Designing a minibinder against an HscB co-chaperone

How can a small protein cover greasy side chains that lie among charged ones? This site on the co-chaperone protein HscB homolog from Vulgatibacter mixes leucines, isoleucines and alanines with arginines, glutamates and a lysine, on a mostly helical surface.

Target sequence: MADHFEILGIPRGFRVDEKRLEERHRELTRLLHPDRHAAAGATARRIALEKTIQVNDAWRVIKDPARRAAWLLREQGIDLGETGSSGASKYLPPGFLLEVMEERERFDDARAAKDVAAVERLAFAVREARAETLEGLGAAFDRDDYEEAARRLSMLRYQDRFLGEVRAWEDAIFEETHG

Starting binder, 72 residues: MSMSSEELREEQERLEDEIDALEDRLIALFDELFAVPYEDTDRQDALPAEIKAVWAELAAVYGERDAVLARM

Predicted structure:
Amino acid sequence: MADHFEILGIPRGFRVDEKRLEERHRELTRLLHPDRHAAAGATARRIALEKTIQVNDAWRVIKDPARRAAWLLREQGIDLGETGSSGASKYLPPGFLLEVMEERERFDDARAAKDVAAVERLAFAVREARAETLEGLGAAFDRDDYEEAARRLSMLRYQDRFLGEVRAWEDAIFEETHG
Amino acid sequence: MSMSSEELREEQERLEDEIDALEDRLIALFDELFAVPYEDTDRQDALPAEIKAVWAELAAVYGERDAVLARM
């Protein structure tokens, strides 16, 4: 299995230098773009494509804190499954599940009423909770507390899914009114 | 001064062999770059230049091969 951190040439760990990561991705993309190096052969283009896929997979996993944490936990033998799988819910703390149920109900009501302000207030609260979850996730990795990291990752996945649903709804509402 | 048909075919084969070798070298260089530990700063810094040099050499050899093919 390819080590995503090695492909990107950055230190292994949950806490990453975001500017360094972006810089490495840009550098590798430049090395792999054959049109910039005047290489025109079909085989050389295939080579560049295959290596580009590896770089982009590594970047996709490492740039996102949830995917990064999931990959690191898998290396420790903890597999929460893919985002959105029902198996991941067993790691969620009971108090968090109650909050998610209440947030879901408020979101459904706000969407039914097309209450953009209410949706935005919910999204803001989830972003604040997400920041706390991310800090706890980093702290868990700092202590090698992989069970706590798994709990925090499960929370983060729900928060990211909720925020993704908000963005999708906001895009749809905008298209309906500004068409 | 012009090359015979036999000489053009021989040159084409030589250039195709050179292209194959350079393409293999390119693969090996990227595989190395993807495996070099981040701490090995000397190798991390040297590999991009080596890769760029192979890309440049490939472009030149492709041009030579295309010129030979155009004369055949």

All structures and binding effects here are computed estimates that experiments would have to confirm. Each round mutates the running best, initially the starting binder, and is compared with it.

Round 1. What does changing tyrosine 62 to methionine do to affinity for the target? Prediction: Reduces it. On binder helix 2, Tyr62 lies against target Gly41, whereas the variant cannot be placed reliably. A flat ring may cover the exposed backbone of a glycine better than a flexible chain does.

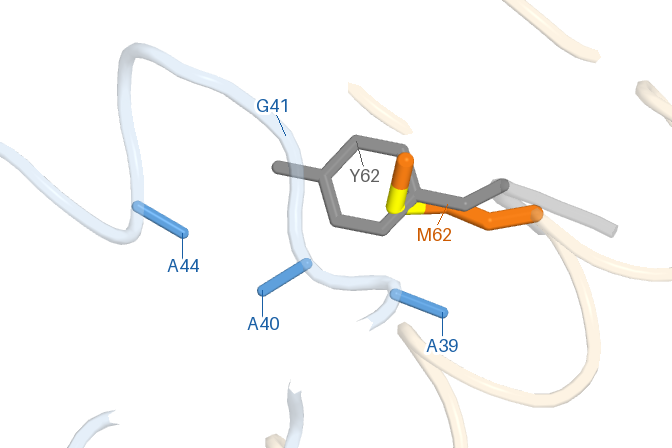
Tyrosine 62 to methionine near target Ala40 and Gly41, with the old side chain gray, the new one orange and target residues blue. Each close-up shows one of several predicted models, with close polar atoms joined by dashes; only those that persist from model to model count as bonds in the text.

Round 2. What's the likely effect of proline 48 to arginine? Prediction: Likely a large loss in binding. Pro48, on binder helix 2, rests on target Leu31, and the variant has no dependable docking position. A long, positive side chain may be a poor partner for that leucine, especially with target Arg24 nearby.

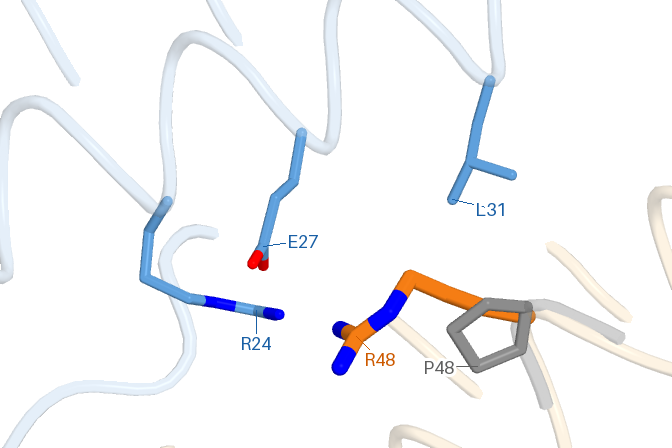
Proline 48 to arginine, overlaid on the earlier design's pose, with target Arg24, Glu27 and Leu31.

Round 3. Would you expect leucine 33 to glutamine to destabilise the complex? Prediction: Yes, it is likely destabilised. Leu33, on binder helix 1, only grazes target Glu6, Arg24, Leu28 and Leu31, and the variant's placement is uncertain. Such light contacts explain little, though a polar amide may be unwelcome beside the two target leucines.

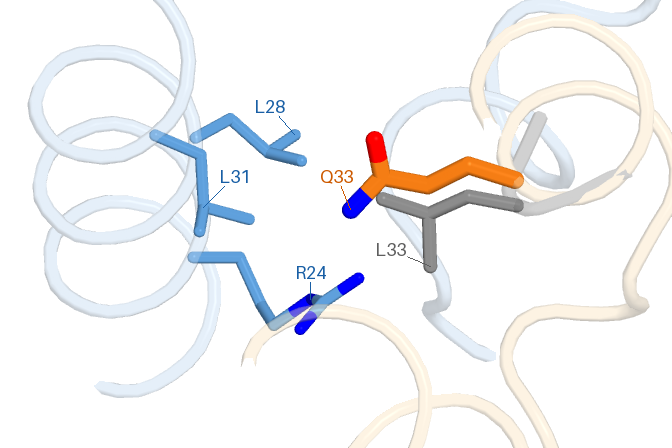
Leucine 33 to glutamine, overlaid on the earlier design's pose, with target Arg24, Leu28 and Leu31.

Round 4. Which direction does binding move with isoleucine 51 to valine? Prediction: Nowhere; it stays about flat. Valine is one carbon smaller but still reaches target Leu31 from binder helix 2, which may be enough, although binder Phe30 loses touch with that leucine. The running best keeps Ile51.

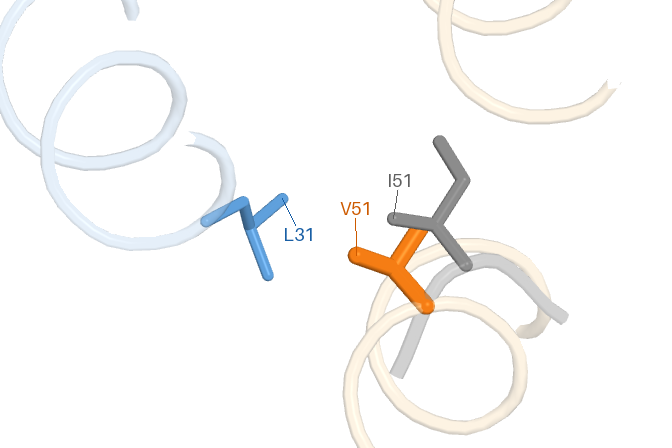
Isoleucine 51 to valine, with target Leu31.

Round 5. Can you tell me what leucine 33 to phenylalanine does to affinity? Prediction: Lowers it sharply. The leucine's glancing contacts give way to a complex that cannot be modelled with confidence. Since both a polar amide and a larger hydrophobic ring fare worse, this helix 1 position may depend on leucine's shape as well as its greasiness.

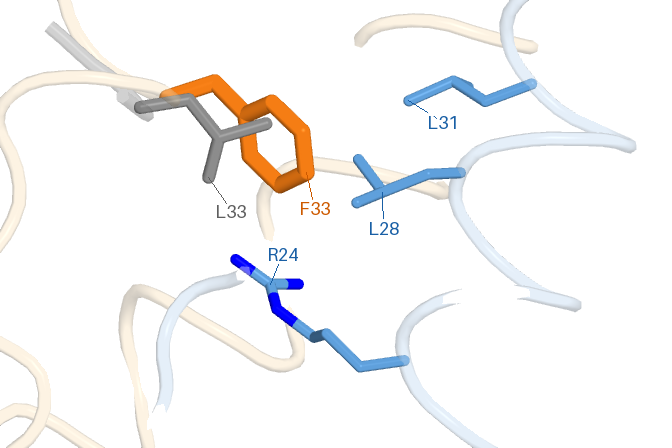
Leucine 33 to phenylalanine, with target Arg24, Leu28 and Leu31.

Round 6. Would the glutamine 44 to tyrosine variant bind less well than the running best? Prediction: Yes, less well. Gln44, on binder helix 2, hydrogen-bonds to target Arg24, while no reliable arrangement emerges for tyrosine. A rigid ring may fit beside the arginine less easily than a flexible polar chain. The starting binder remains the running best.

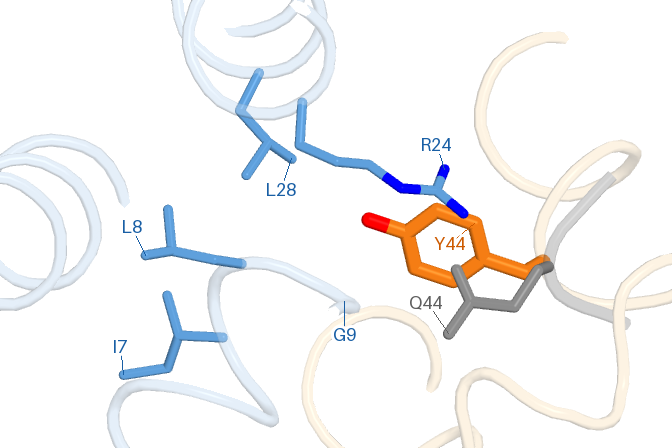
Glutamine 44 to tyrosine, with target Ile7, Gly9, Arg24 and Leu28.

Round 7. Please excuse the basic question, but what does glutamate 23 to asparagine do to affinity? Prediction: Raises it greatly. Either residue touches target Thr43 from binder helix 1. Binder Leu26 now meets target Ala44, and binder Phe30 exchanges target Leu31 for Ile47.

There are apparent costs: binder Gln44 and Trp55 lose their hydrogen bonds to target Arg24 and the Leu31 backbone, respectively, and binder Lys52 approaches the similarly charged target Arg36. A shorter, neutral side chain may let helix 1 settle better, but the contacts do not explain so large a gain. Asn23 is carried forward.

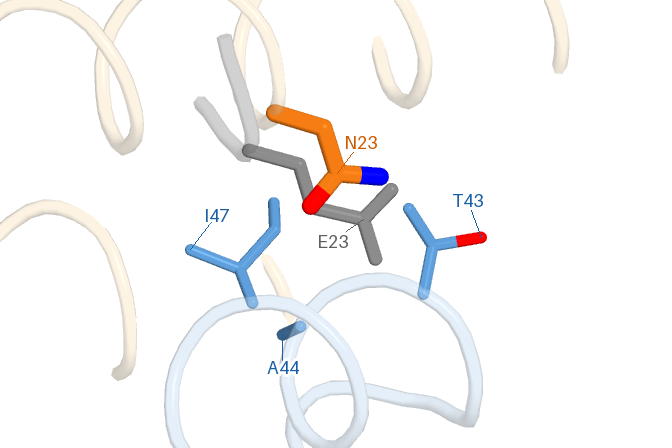
Glutamate 23 to asparagine, with target Thr43, Ala44 and Ile47.

Round 8. What's the likely effect of proline 48 to lysine? Prediction: Likely a steep loss in binding. The compact proline near target Leu31 is gone, and the variant finds no convincing position. Lysine echoes arginine, suggesting that this part of binder helix 2 tolerates long, positive side chains poorly.

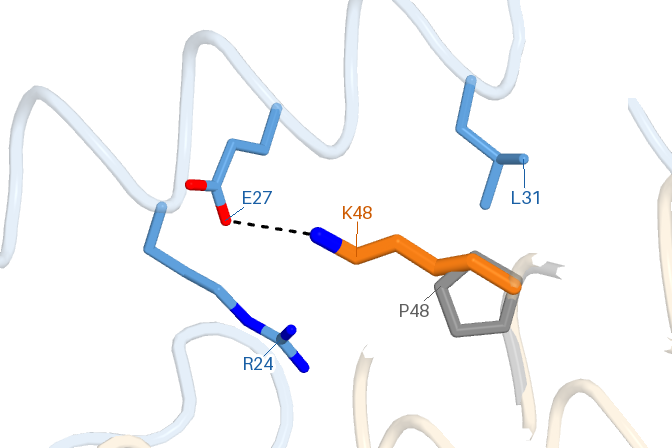
Proline 48 to lysine, with target Arg24, Glu27 and Leu31.

Round 9. Would you expect leucine 33 to phenylalanine to destabilise the complex now that the binder carries Asn23? Prediction: Yes, it is likely much less stable. Binder Leu33 just brushes target Leu28 and Leu31, and the variant's docking is again unresolved. The ring may crowd the interface or the binder's own helices, so sparse contact need not mean spare room.

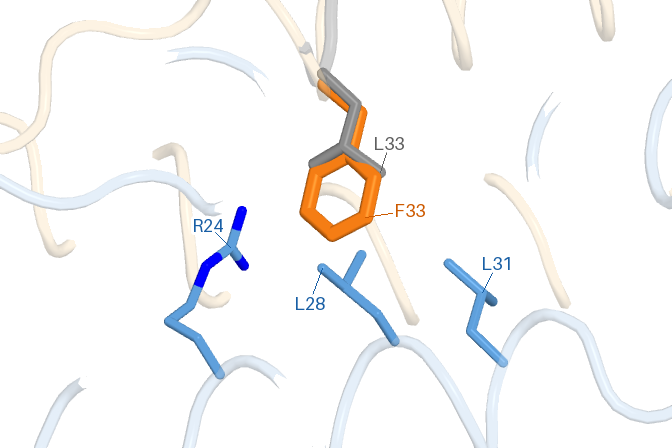
Leucine 33 to phenylalanine in the Asn23 binder, with target Arg24, Leu28 and Leu31.

Round 10. Which direction does binding move with tryptophan 55 to phenylalanine? Prediction: Upward. On binder helix 2, tryptophan contacts target Leu31, Arg36, His37 and Ala40. Phenylalanine keeps Arg36 and His37 and trades the others for Ala44. Binder Phe30 returns from target Ile47 to Leu31, and binder Gln44 regains its hydrogen bond to target Arg24. The smaller ring may let its neighbours sit more comfortably. Phe55 joins the running best.

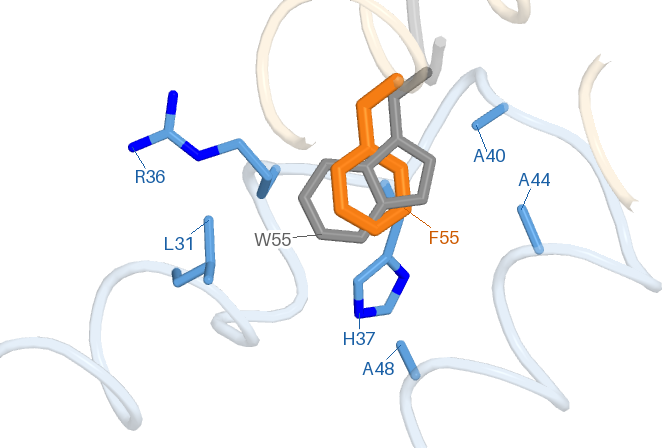
Tryptophan 55 to phenylalanine, with target Leu31, Arg36, His37, Ala40 and Ala44.

Round 11. Can you tell me what proline 48 to isoleucine does to affinity? Prediction: Leaves it about unchanged. Binder Pro48 now only skims target Leu31, whereas isoleucine presses against both Glu27 and Leu31. However, binder Phe34 loses target Lys51, Gln54 and Val55, and binder Asp45 nears target Glu27, another negative charge. Gains and losses may cancel, and the mutation is not kept.

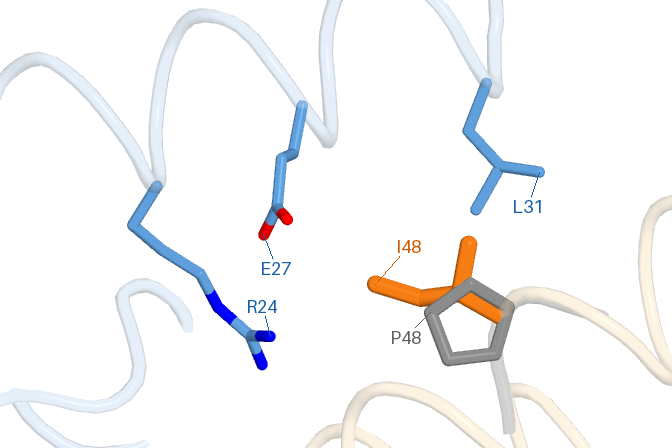
Proline 48 to isoleucine, with target Arg24, Glu27 and Leu31.

Round 12. Would a variant combining isoleucine 27 to leucine, phenylalanine 30 to tyrosine, proline 48 to valine and tyrosine 62 to asparagine bind less well than the running best? Prediction: Yes, far less well. On binder helix 1, Leu27 retains target Ile47, and Tyr30 adds Ile47 to the ring's contacts with target Leu31, Leu32 and Lys51. On helix 2, Val48 meets target Leu31 more fully, and Asn62 swaps packing against target Ala40 and Gly41 for a hydrogen bond to the Ala40 backbone.

Meanwhile, binder Gln44 loses its hydrogen bond to target Arg24, and binder Lys52 and Phe55 stop resting on target Arg36 and Ala44, respectively. Burying the Tyr30 hydroxyl among leucines could be costly, but no single mutation can be blamed. None is kept.

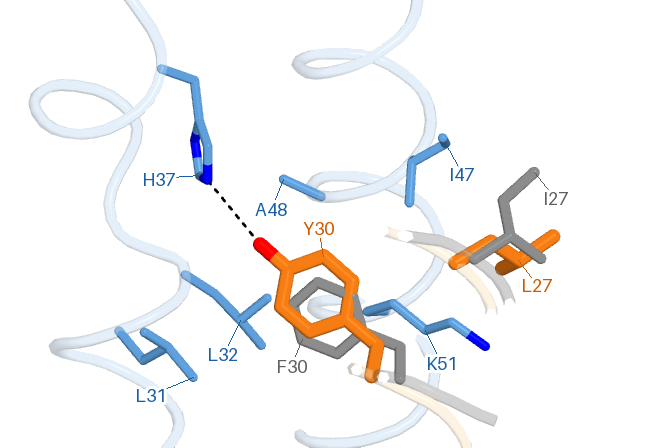
Phenylalanine 30 to tyrosine and isoleucine 27 to leucine, with target Leu31, Leu32, Ile47 and Lys51.

Round 13. What do asparagine 23 to glutamine, leucine 26 to tyrosine, tyrosine 38 to leucine and phenylalanine 55 to aspartate together do to affinity? Prediction: Reduce it greatly. Beforehand, binder Asn23 touches target Thr43, its helix 1 neighbour Leu26 covers target Ala44 and Ile47, and the binder's loop residue Tyr38 lies on target Ile10 and Pro11. Binder Phe55 meets target Arg36, His37 and Ala44. The variant yields no trustworthy contacts. Replacing that last ring with a small charged group plausibly removes useful packing, though the four effects cannot be separated. The running best stands.

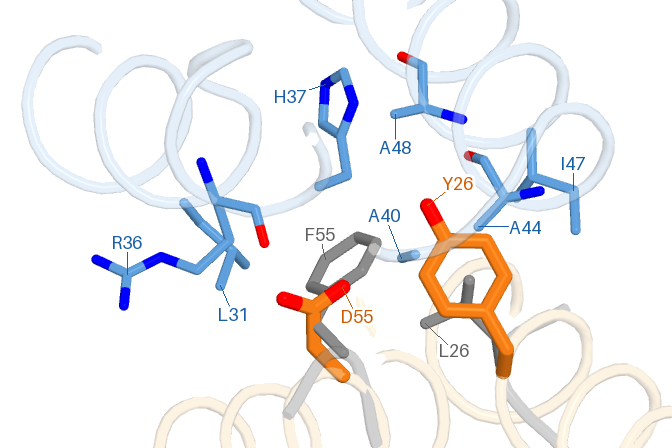
Phenylalanine 55 to aspartate and leucine 26 to tyrosine, overlaid on the earlier design's pose, with target Arg36, His37, Ala44 and Ile47.

Round 14. What's the likely effect of combining isoleucine 27 to alanine, threonine 41 to glutamate, glutamine 44 to arginine and proline 48 to isoleucine? Prediction: Likely a gain in binding. On binder helix 2, Thr41 has no lasting target contact, but Glu41 forms salt bridges with target Arg20 and Arg24. Binder Arg44 replaces the hydrogen bond to target Arg24 with packing, despite their like charges. Binder Ile48 again covers target Glu27 and Leu31, with binder Asp45 close to that glutamate.

On helix 1, Ala27 largely withdraws from target Ile47, which binder Phe30 now reaches, while binder Phe55 loses target Ala44. The salt bridges are an attractive explanation, since Ile48 alone changes little, but Glu41 is not tested separately. All four mutations are carried forward.

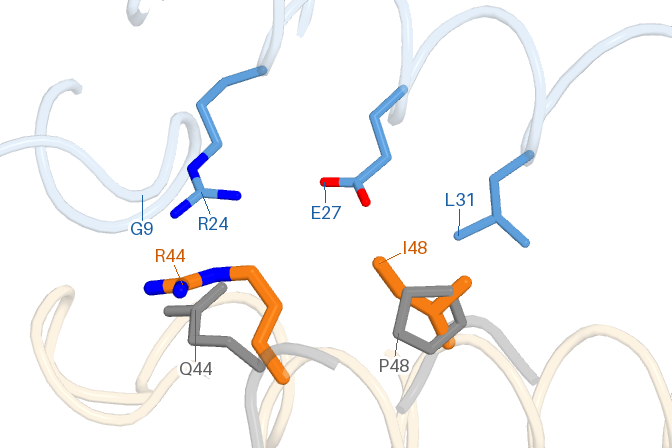
Glutamine 44 to arginine and proline 48 to isoleucine, with target Gly9, Arg24, Glu27 and Leu31.

Round 15. Would you expect asparagine 23 to valine, phenylalanine 30 to leucine, isoleucine 51 to valine and phenylalanine 55 to leucine to destabilise the complex? Prediction: Yes, likely severely. Binder Val23 and Val51 preserve the contacts with target Thr43 and Leu31, respectively. However, binder Leu30 holds only target Leu32 and Lys51, dropping Leu31 and Ile47. Binder Leu55 keeps target His37 but loses Arg36, and binder Leu26 loses target Ile47. Removing two rings may thin the interface, although the valines could also contribute. These mutations are discarded.

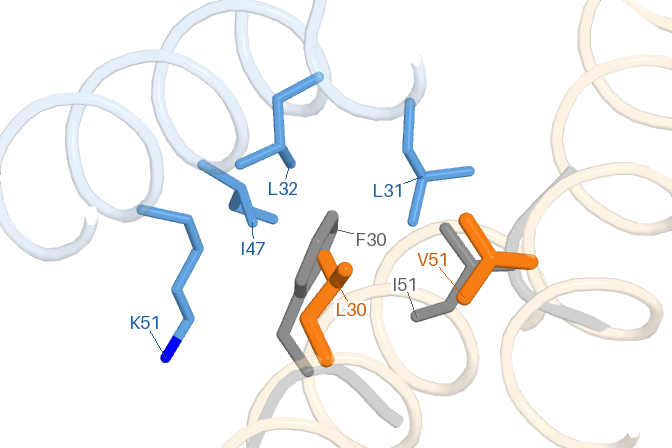
Phenylalanine 30 to leucine and isoleucine 51 to valine, with target Leu31, Leu32, Ile47 and Lys51.

The overall best comes from round 14 and is predicted to bind far better than the start, with a confidently modelled interface.

Final sequence: MSMSSEELREEQERLEDEIDALNDRLAALFDELFAVPYEDEDRRDALIAEIKAVFAELAAVYGERDAVLARM

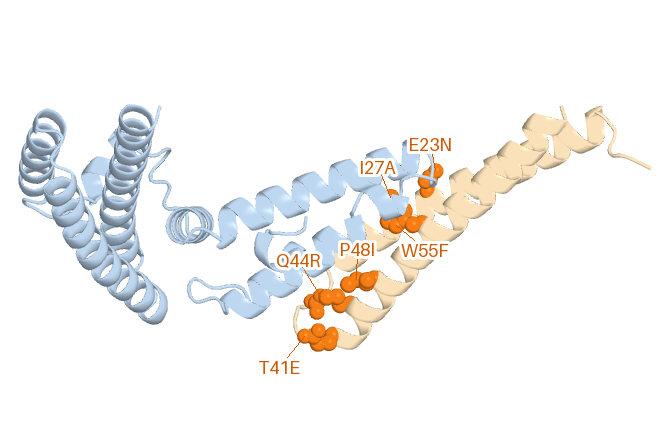
The final complex, with the target pale blue, the binder pale orange and side chains that differ from the start as orange spheres.

What does this target want from a binder? The predictions favor a hydrophobic centre, with binder Phe30 spanning target Leu31, Leu32, Ile47 and Lys51, supported by Leu26 and nonpolar residues at binder positions 48 and 51. Binder rings extend the contact: Phe34 over target Ile7 and Val55, Tyr38 over Ile10 and Pro11, Tyr62 over Ala40 and Gly41, and Phe55, preferred to tryptophan, against Arg36 and His37.

Among polar positions, they favor neutral asparagine over glutamate at binder position 23, and the best design pairs binder Asp31 with target Lys51 and binder Glu41 with target Arg20 and Arg24. In the binder, the predictions argue against arginine or lysine at 48, glutamine or phenylalanine at 33, tyrosine at 44 and methionine at 62. On the weaker evidence of combined mutations, they also discourage giving up the phenylalanines at 30 and 55.